Substitutions in a minibinder against holo-[acyl-carrier-protein] synthase

The target is holo-[acyl-carrier-protein] synthase from Slackia equolifaciens.

Target sequence: MPSPLSQGASMIVGIGTDLFRYSRLAPESLEPNDPFFRRAFTSAEQLQASERSTRFEYLAARFSAKEAIYKAISICGEEFHPGDIEIIDDEDGQPHARLSGKTKRRFERFIASSYSIHISLSHEDDHVLAFALVHTQEGA

Starting binder sequence: QETLREFLELLSEARMEYAVKELAESSGLDPEELRELFESVFKYAFRDDDGVIVRVKDGKIFFFRRKRRRR

Predicted complex (target, then binder):
Amino acid sequence: MPSPLSQGASMIVGIGTDLFRYSRLAPESLEPNDPFFRRAFTSAEQLQASERSTRFEYLAARFSAKEAIYKAISICGEEFHPGDIEIIDDEDGQPHARLSGKTKRRFERFIASSYSIHISLSHEDDHVLAFALVHTQEGA
Amino acid sequence: QETLREFLELLSEARMEYAVKELAESSGLDPEELRELFESVFKYAFRDDDGVIVRVKDGKIFFFRRKRRRR
């Protein structure tokens, strides 16, 4: 019989979810000069947000996605550094995530293989629902 | 617990089904396996302060408390 490891269970590193109410982010904390904003969001995220008419909702959704991803990868023992988790929309509006900095170094040392991060975001009235999936591919 | 109640009120089968389908398409993983994993997380996330860390290893689901985080 094939190994259970070839069925996908060994391929999944983690999953995470986050429910984020917009009011948890004070509008002042998302001002361009605010230290939280500058620390929590990459330059690329800040640029994409500045191009949106729904800037606050855009940033809140990305913060929720970062929380979900953090939960999915935190088995590496790293603390939450939202600036290390970048969420950028492609031309079709699909969000894509990538790790950087200390978070990337710690996670990649732990995982020791190539990996993928996937997210799904939904909006409801004044909340964001974020789902994250991290998986690897290993040979049979 | 406000987050837990709100999560339950906002989460519907349709929204979870959408997330599972989207993630399965993106990852190539089995949608039924993802559905089971996310359903498990939703049950246990409702007993955690700010969420549940889930790890799957050898076909088993492990739930961890979240370490201290920055705001």

All structures and effects described here are computed, resting on a model's assessment of the interface rather than on measurement.

The first variant changes the binder's phenylalanine 42 to isoleucine and arginine 69 to valine, and is predicted to be harmless. Phe42, in the third helix, rests on the target's Thr17 and Phe131, whereas the smaller isoleucine only grazes Phe131. Position 69 has no stable target contact in either form. The starting design remains the template.

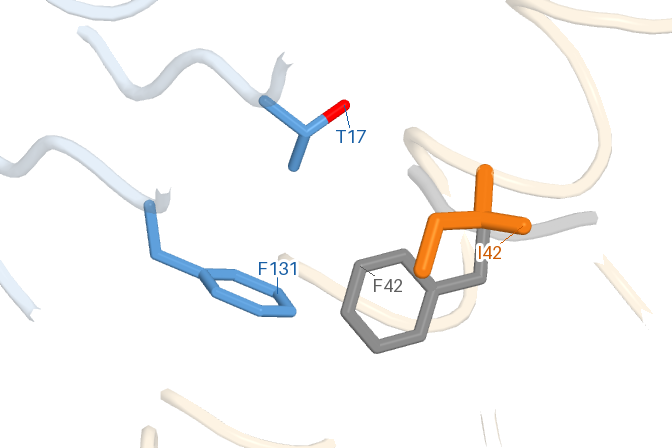
Phenylalanine 42 to isoleucine, with the old side chain in gray, the new one in orange and the target's Thr17 and Phe131 in blue. The close-ups each come from a single predicted structure, whose polar contacts are dashed; the text counts only contacts that most of the models share.

With phenylalanine 7 to tyrosine and alanine 19 to leucine, predicted affinity increases. Tyr7, in the first helix, keeps the ring's packing on the target's Leu19 and Leu129 and adds hydrogen bonds to Thr17 and the Asp18 backbone. In the second helix, alanine reached only the target's Phe131, while leucine also covers Ser120, Leu121, Ser122 and Leu129. The binder's Arg15 trades a salt bridge with the target's Glu124 for hydrogen bonds to Ser122 and His127. Either substitution could account for the gain, and both enter the template.

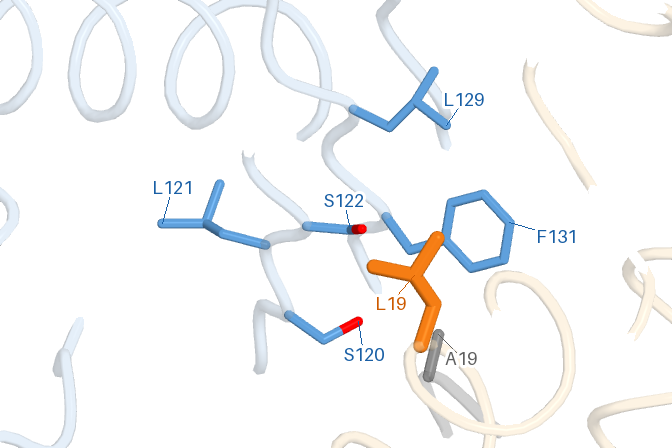
Alanine 19 to leucine, with the target's Ser120, Leu121, Ser122, Leu129 and Phe131.

Combining tyrosine 7 to asparagine with arginine 15 to glutamate is predicted to be very harmful. No reliable binding pose emerges. Asparagine lacks the ring that lay across the target's Thr17 to Leu19, and glutamate brings negative charge near its Glu124, so both are plausible causes.

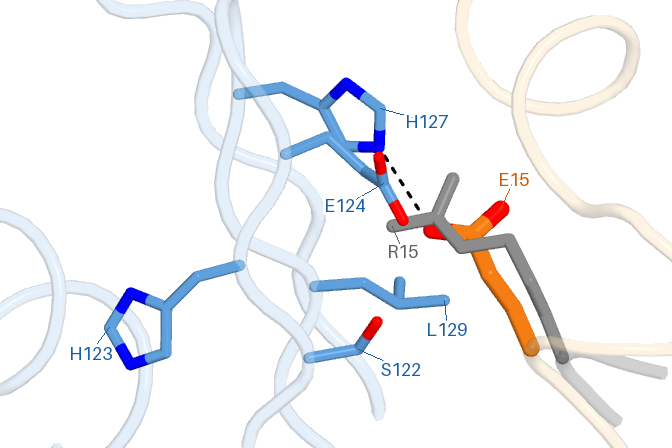
Arginine 15 to glutamate, with the target's Ser122, His123, Glu124, His127 and Leu129.

The modelled interaction gets much weaker with leucine 23 to tryptophan and leucine 37 to valine, and the binder cannot be placed with confidence. In the template, Leu23 sits against the target's His118 to Ser120, Phe131 and Leu133, and Leu37 covers Ile12 and Ile15. Tryptophan may be too bulky for the former site, or valine too short for the latter.

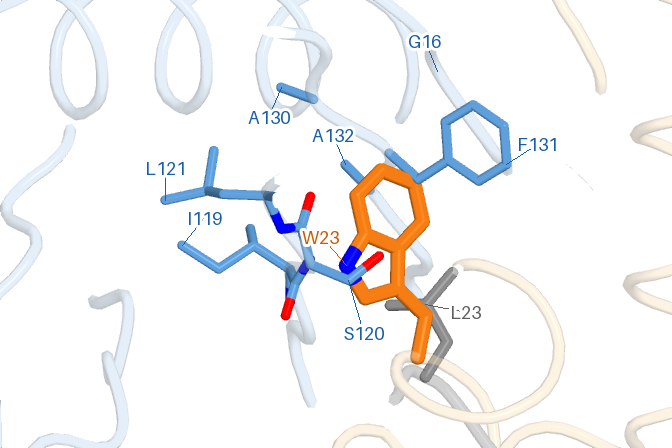
Leucine 23 to tryptophan, laid onto the template's pose, with the target's Ile119, Ser120, Leu121 and Phe131.

The next variant carries arginine 15 to leucine and valine 41 to isoleucine. Predicted affinity decreases sharply, and the pose is uncertain. Leucine cannot make arginine's side-chain hydrogen bonds to the target's Ser122 and His127, and isoleucine adds bulk where Val41 already meets its Ile15.

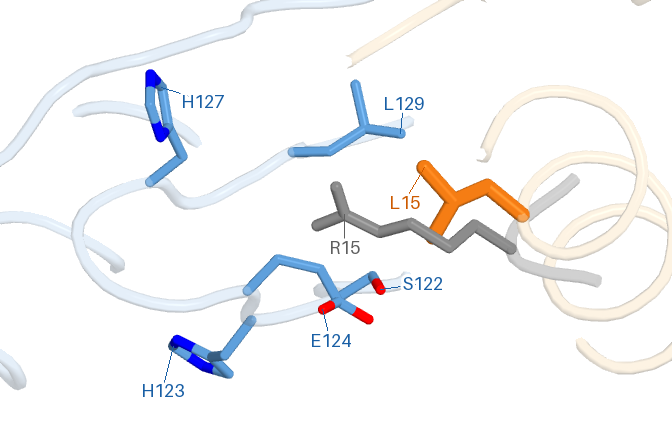
Arginine 15 to leucine, with the target's Ser122, Glu124, His127 and Leu129.

Leucine 11 to tyrosine, together with serine 27 to leucine, is predicted to be strongly harmful. The template's Leu11 lies on the target's Leu129 and Phe131, and its Ser27 fits against His118 and His135. Both replacements are larger, so crowding may explain why no dependable pose is found.

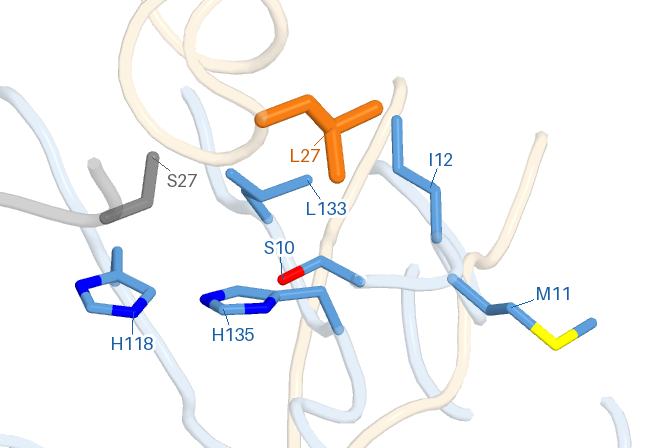
Serine 27 to leucine, laid onto the template's pose, with the target's Ile12, His118, Leu133 and His135.

When leucine 11 to phenylalanine is paired with arginine 55 to histidine, the modelled interaction gets weaker. Phe11 keeps leucine's partners, the target's Leu129 and Phe131, but the binder's Tyr7 loses Leu129, perhaps displaced by the new ring. In the binder's tail, Arg55 lay against the target's Ile75, whereas histidine only brushes Val13.

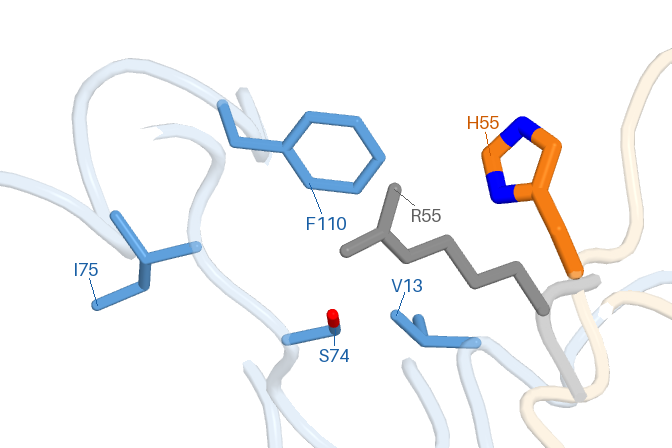
Arginine 55 to histidine, with the target's Val13, Ser74, Ile75 and Phe110.

Predicted affinity decreases with arginine 15 to glutamate and arginine 55 to methionine. Met55 preserves the contact with the target's Ile75. Glu15 still hydrogen bonds to the target's Ser122, but loses His127 and sits beside Glu124, where like charges probably repel. Because a pose survives here, the asparagine at position 7 likely contributed to the larger loss seen earlier with Glu15.

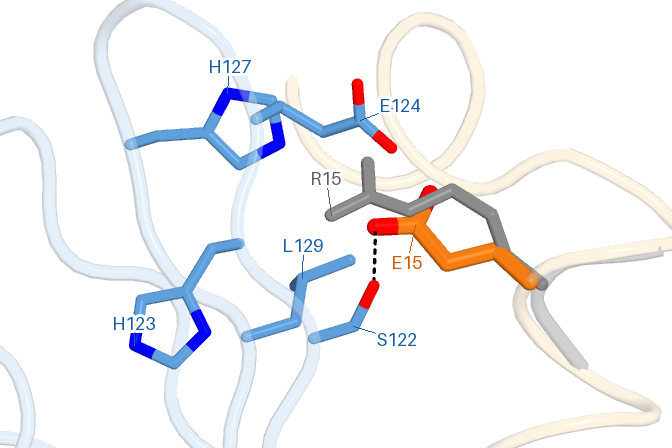
Arginine 15 to glutamate, with the target's Ser122, Glu124, His127 and Leu129.

A variant with arginine 15 to methionine and leucine 19 to phenylalanine has a far weaker modelled interaction and no trustworthy pose. Methionine removes arginine's hydrogen-bonding group, and a rigid ring may not fit where leucine nestles between the target's Ser120 to Ser122 strand and Phe131.

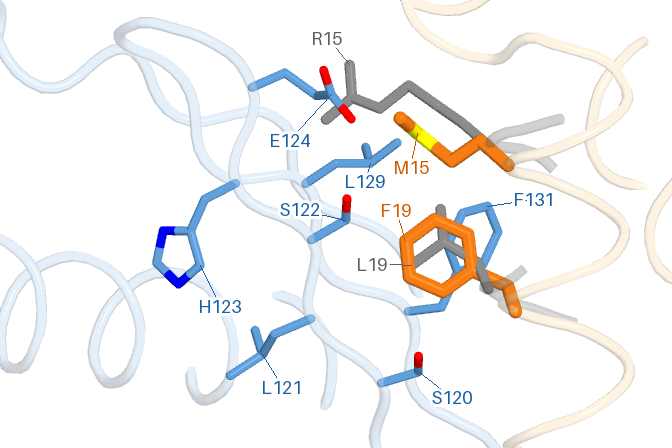
Leucine 19 to phenylalanine and arginine 15 to methionine, with the target's Ser120 to Glu124, Leu129 and Phe131.

For leucine 19 to valine with leucine 37 to serine, the prediction is a large decrease in affinity, and the binder's placement is unresolved. Both substitutions shorten side chains that cover the target, and serine puts a polar group by its Ile12 and Ile15. The starting design docks with only alanine at position 19, which suggests that lost bulk there is not the whole explanation.

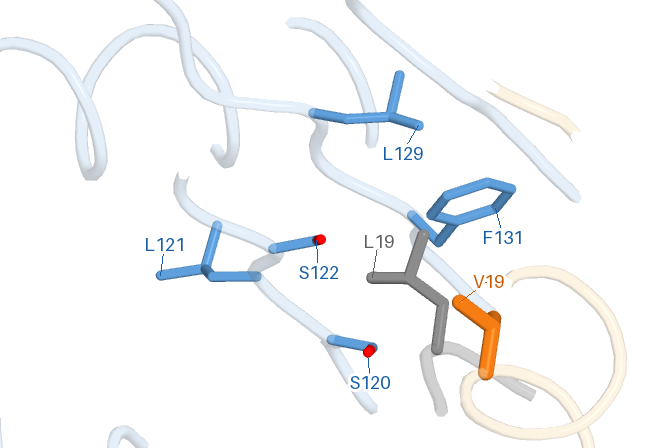
Leucine 19 to valine, with the target's Ser120, Leu121, Ser122, Leu129 and Phe131.

Methionine 16 to phenylalanine, made alongside lysine 67 to proline, is predicted to be helpful. Like methionine, Phe16 contacts the target's Phe131 from the second helix, and ring-on-ring packing may suit that surface better. The binder's Arg15 gains contact with the target's Glu124. Neither lysine nor proline at position 67 steadily engages the target, though an indirect effect is possible. This variant becomes the template.

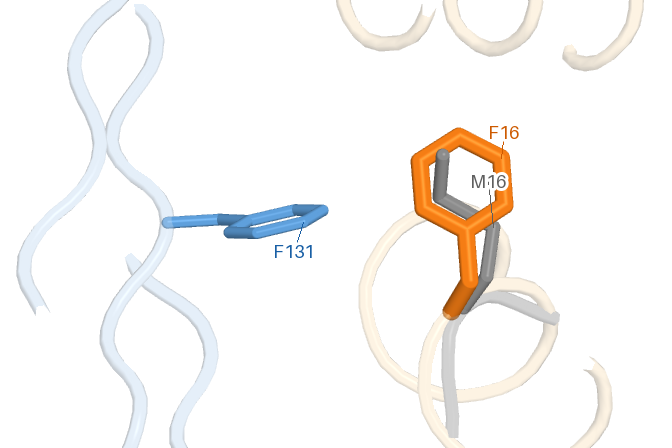
Methionine 16 to phenylalanine, with the target's Phe131.

Affinity is predicted to decrease greatly with serine 26 to isoleucine and phenylalanine 38 to alanine. The model settles on no clear pose. Isoleucine cannot reproduce serine's hydrogen bond to the target's His118, and alanine probably leaves a gap where Phe38 spanned its Ile15, Thr17 and Phe131.

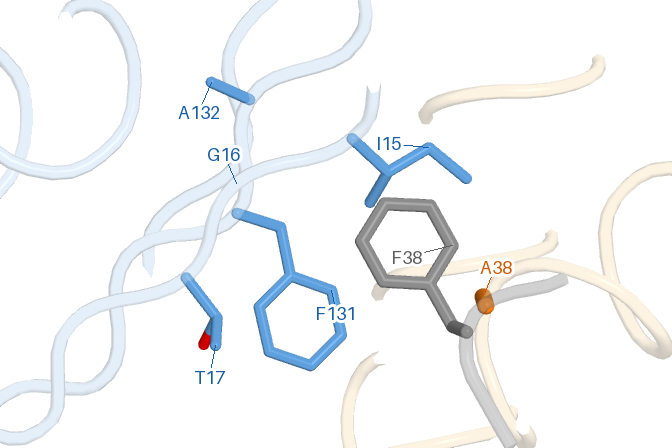
Phenylalanine 38 to alanine, with the target's Ile15, Gly16, Thr17, Phe131 and Ala132.

The modelled interaction gets stronger with leucine 10 to valine and valine 54 to glycine. Val10, in the first helix, retains the target's Leu19 and His127 and adds Leu129, while Gly54 gives up a contact with Ile15. The pose shifts, and the binder's Glu9 replaces Glu6 in a salt bridge with the target's Arg21. A smaller residue at position 10 may let the helix sit closer, although a looser tail could also contribute. Both substitutions are carried into the template.

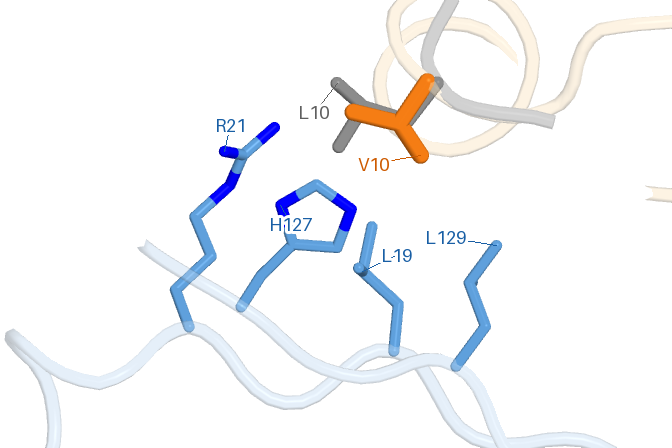
Leucine 10 to valine, with the target's Leu19, Arg21, His127 and Leu129.

Arginine 15 to isoleucine plus phenylalanine 64 to tyrosine is predicted to be harmful. Ile15 merely leans on the target's Glu124, without the hydrogen bonds to Ser122 and His127, and the binder's Tyr7 loses its bond to the target's Asp18 backbone. Position 64 has no lasting target contact either way, so the lost arginine is the likelier cause.

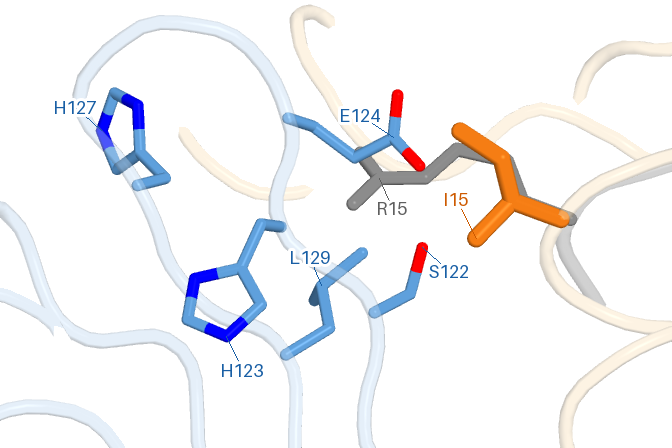
Arginine 15 to isoleucine, with the target's Ser122, Glu124, His127 and Leu129.

With tyrosine 7 to tryptophan and alanine 45 to isoleucine, predicted affinity decreases. Trp7 covers the same target residues as tyrosine and reaches Phe131, but makes none of its hydrogen bonds to Thr17 or the Asp18 and Leu19 backbone. The pose moves, and the binder's Arg15 loses its bond to the target's His127. Position 45 makes no steady contact before or after, suggesting that extra ring area does not replace tyrosine's hydroxyl.

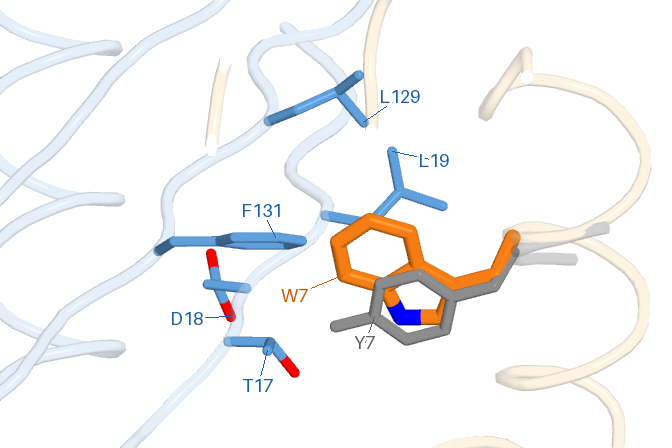
Tyrosine 7 to tryptophan, with the target's Thr17, Asp18, Leu19, Leu129 and Phe131.

Pairing arginine 15 to isoleucine with arginine 66 to valine makes the modelled interaction much weaker. Ile15 again contacts only the target's Glu124. Arg66 had no stable partner, and valine just skims the target's Lys71. The contacts do not explain why this loss exceeds the earlier one with Ile15.

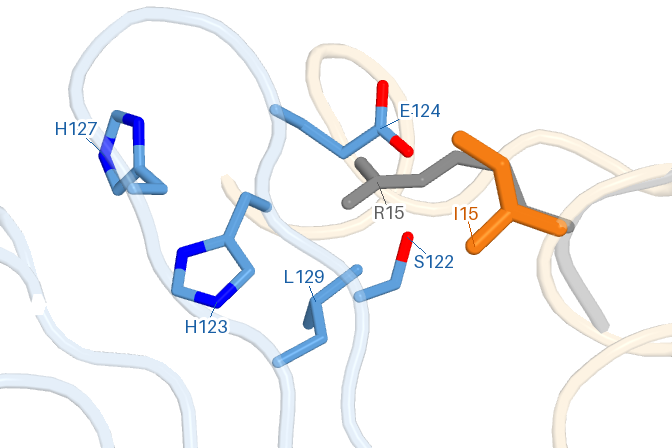
Arginine 15 to isoleucine, with the target's Ser122, His123, Glu124, His127 and Leu129.

The combination of arginine 15 to isoleucine and serine 26 to glutamine is predicted to be harmful. In a shifted pose, Gln26 keeps serine's hydrogen bond to the target's His118 and adds one to the Ile119 backbone. Any benefit apparently fails to offset the bonds to Ser122 and His127 that isoleucine forfeits.

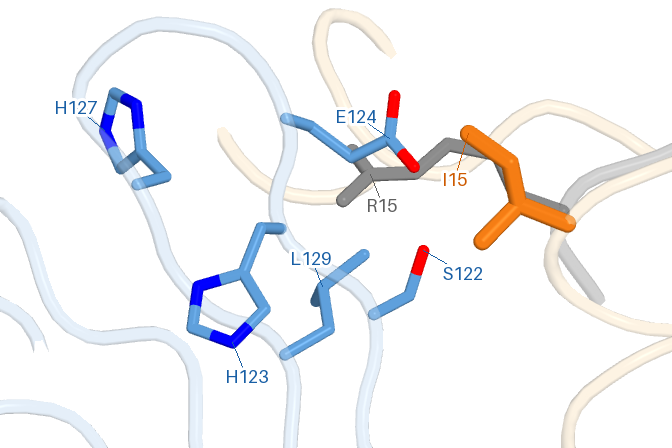
Arginine 15 to isoleucine, with the target's Ser122, Glu124, His127 and Leu129.

Changing glutamate 2 to arginine and leucine 34 to phenylalanine greatly decreases predicted affinity, leaving no credible pose. Glu2, although close to the target's acidic Asp18, forms a salt bridge with its Lys71, which arginine would likely repel. Phenylalanine may also crowd the spot where the third helix's Leu34 meets the target's Leu133.

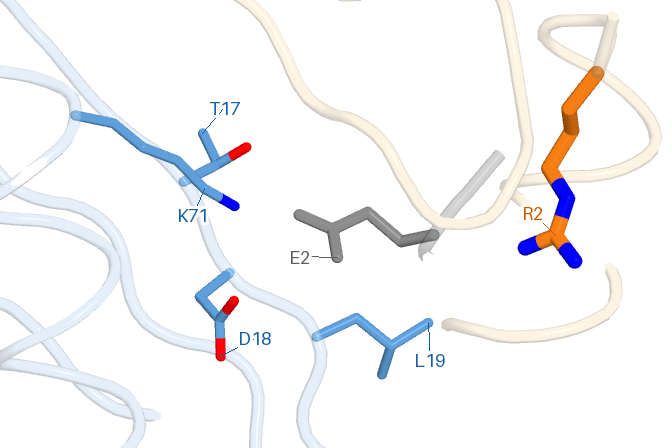
Glutamate 2 to arginine, laid onto the template's pose, with the target's Thr17, Asp18, Leu19 and Lys71.

The best design is the template that acquired Val10 and Gly54, and it also carries the earlier Tyr7, Leu19, Phe16 and Pro67. Its interface is modelled with confidence, and its predicted affinity is far higher than that of the starting design.

Final binder sequence: QETLREYLEVLSEARFEYLVKELAESSGLDPEELRELFESVFKYAFRDDDGVIGRVKDGKIFFFRRPRRRR

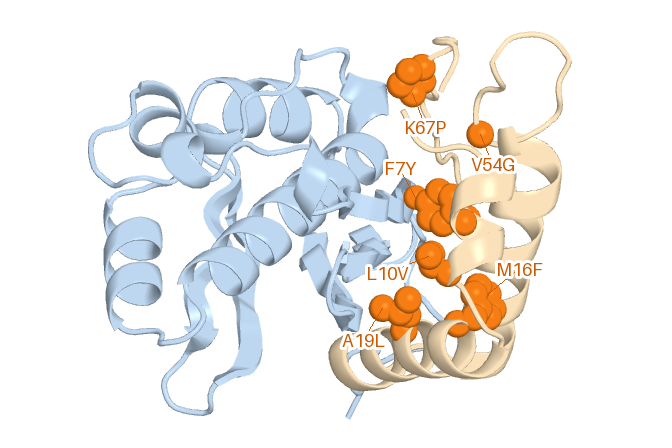
The final complex, with the target in pale blue, the binder in pale orange and the side chains that differ from the start as orange spheres.

The predictions favor a binder that covers the target's strands around Ile15, Leu129, Phe131 and Leu133 with well-fitted nonpolar side chains. In the binder, these are leucines at 19, 23, 34 and 37, phenylalanines at 16 and 38, and valine at 10, while position 42 appears to tolerate a smaller residue. Polar anchors surround this core: Tyr7 bonds to the target's Thr17 and neighboring backbone, Arg15 to its Ser122 and His127, and Ser26 to its His118. Acidic residues at binder positions 2 and 9 meet the target's Lys71 and Arg21.

Since substitutions were tested in pairs, individual assignments remain inferences. The most consistent is that position 15 prefers arginine, as every variant with an acidic or nonpolar residue there has lower predicted affinity. The predictions also argue against replacing Tyr7 with asparagine or tryptophan, putting aromatic rings at binder positions 11, 19, 23 or 34, and shrinking Leu37 or Phe38.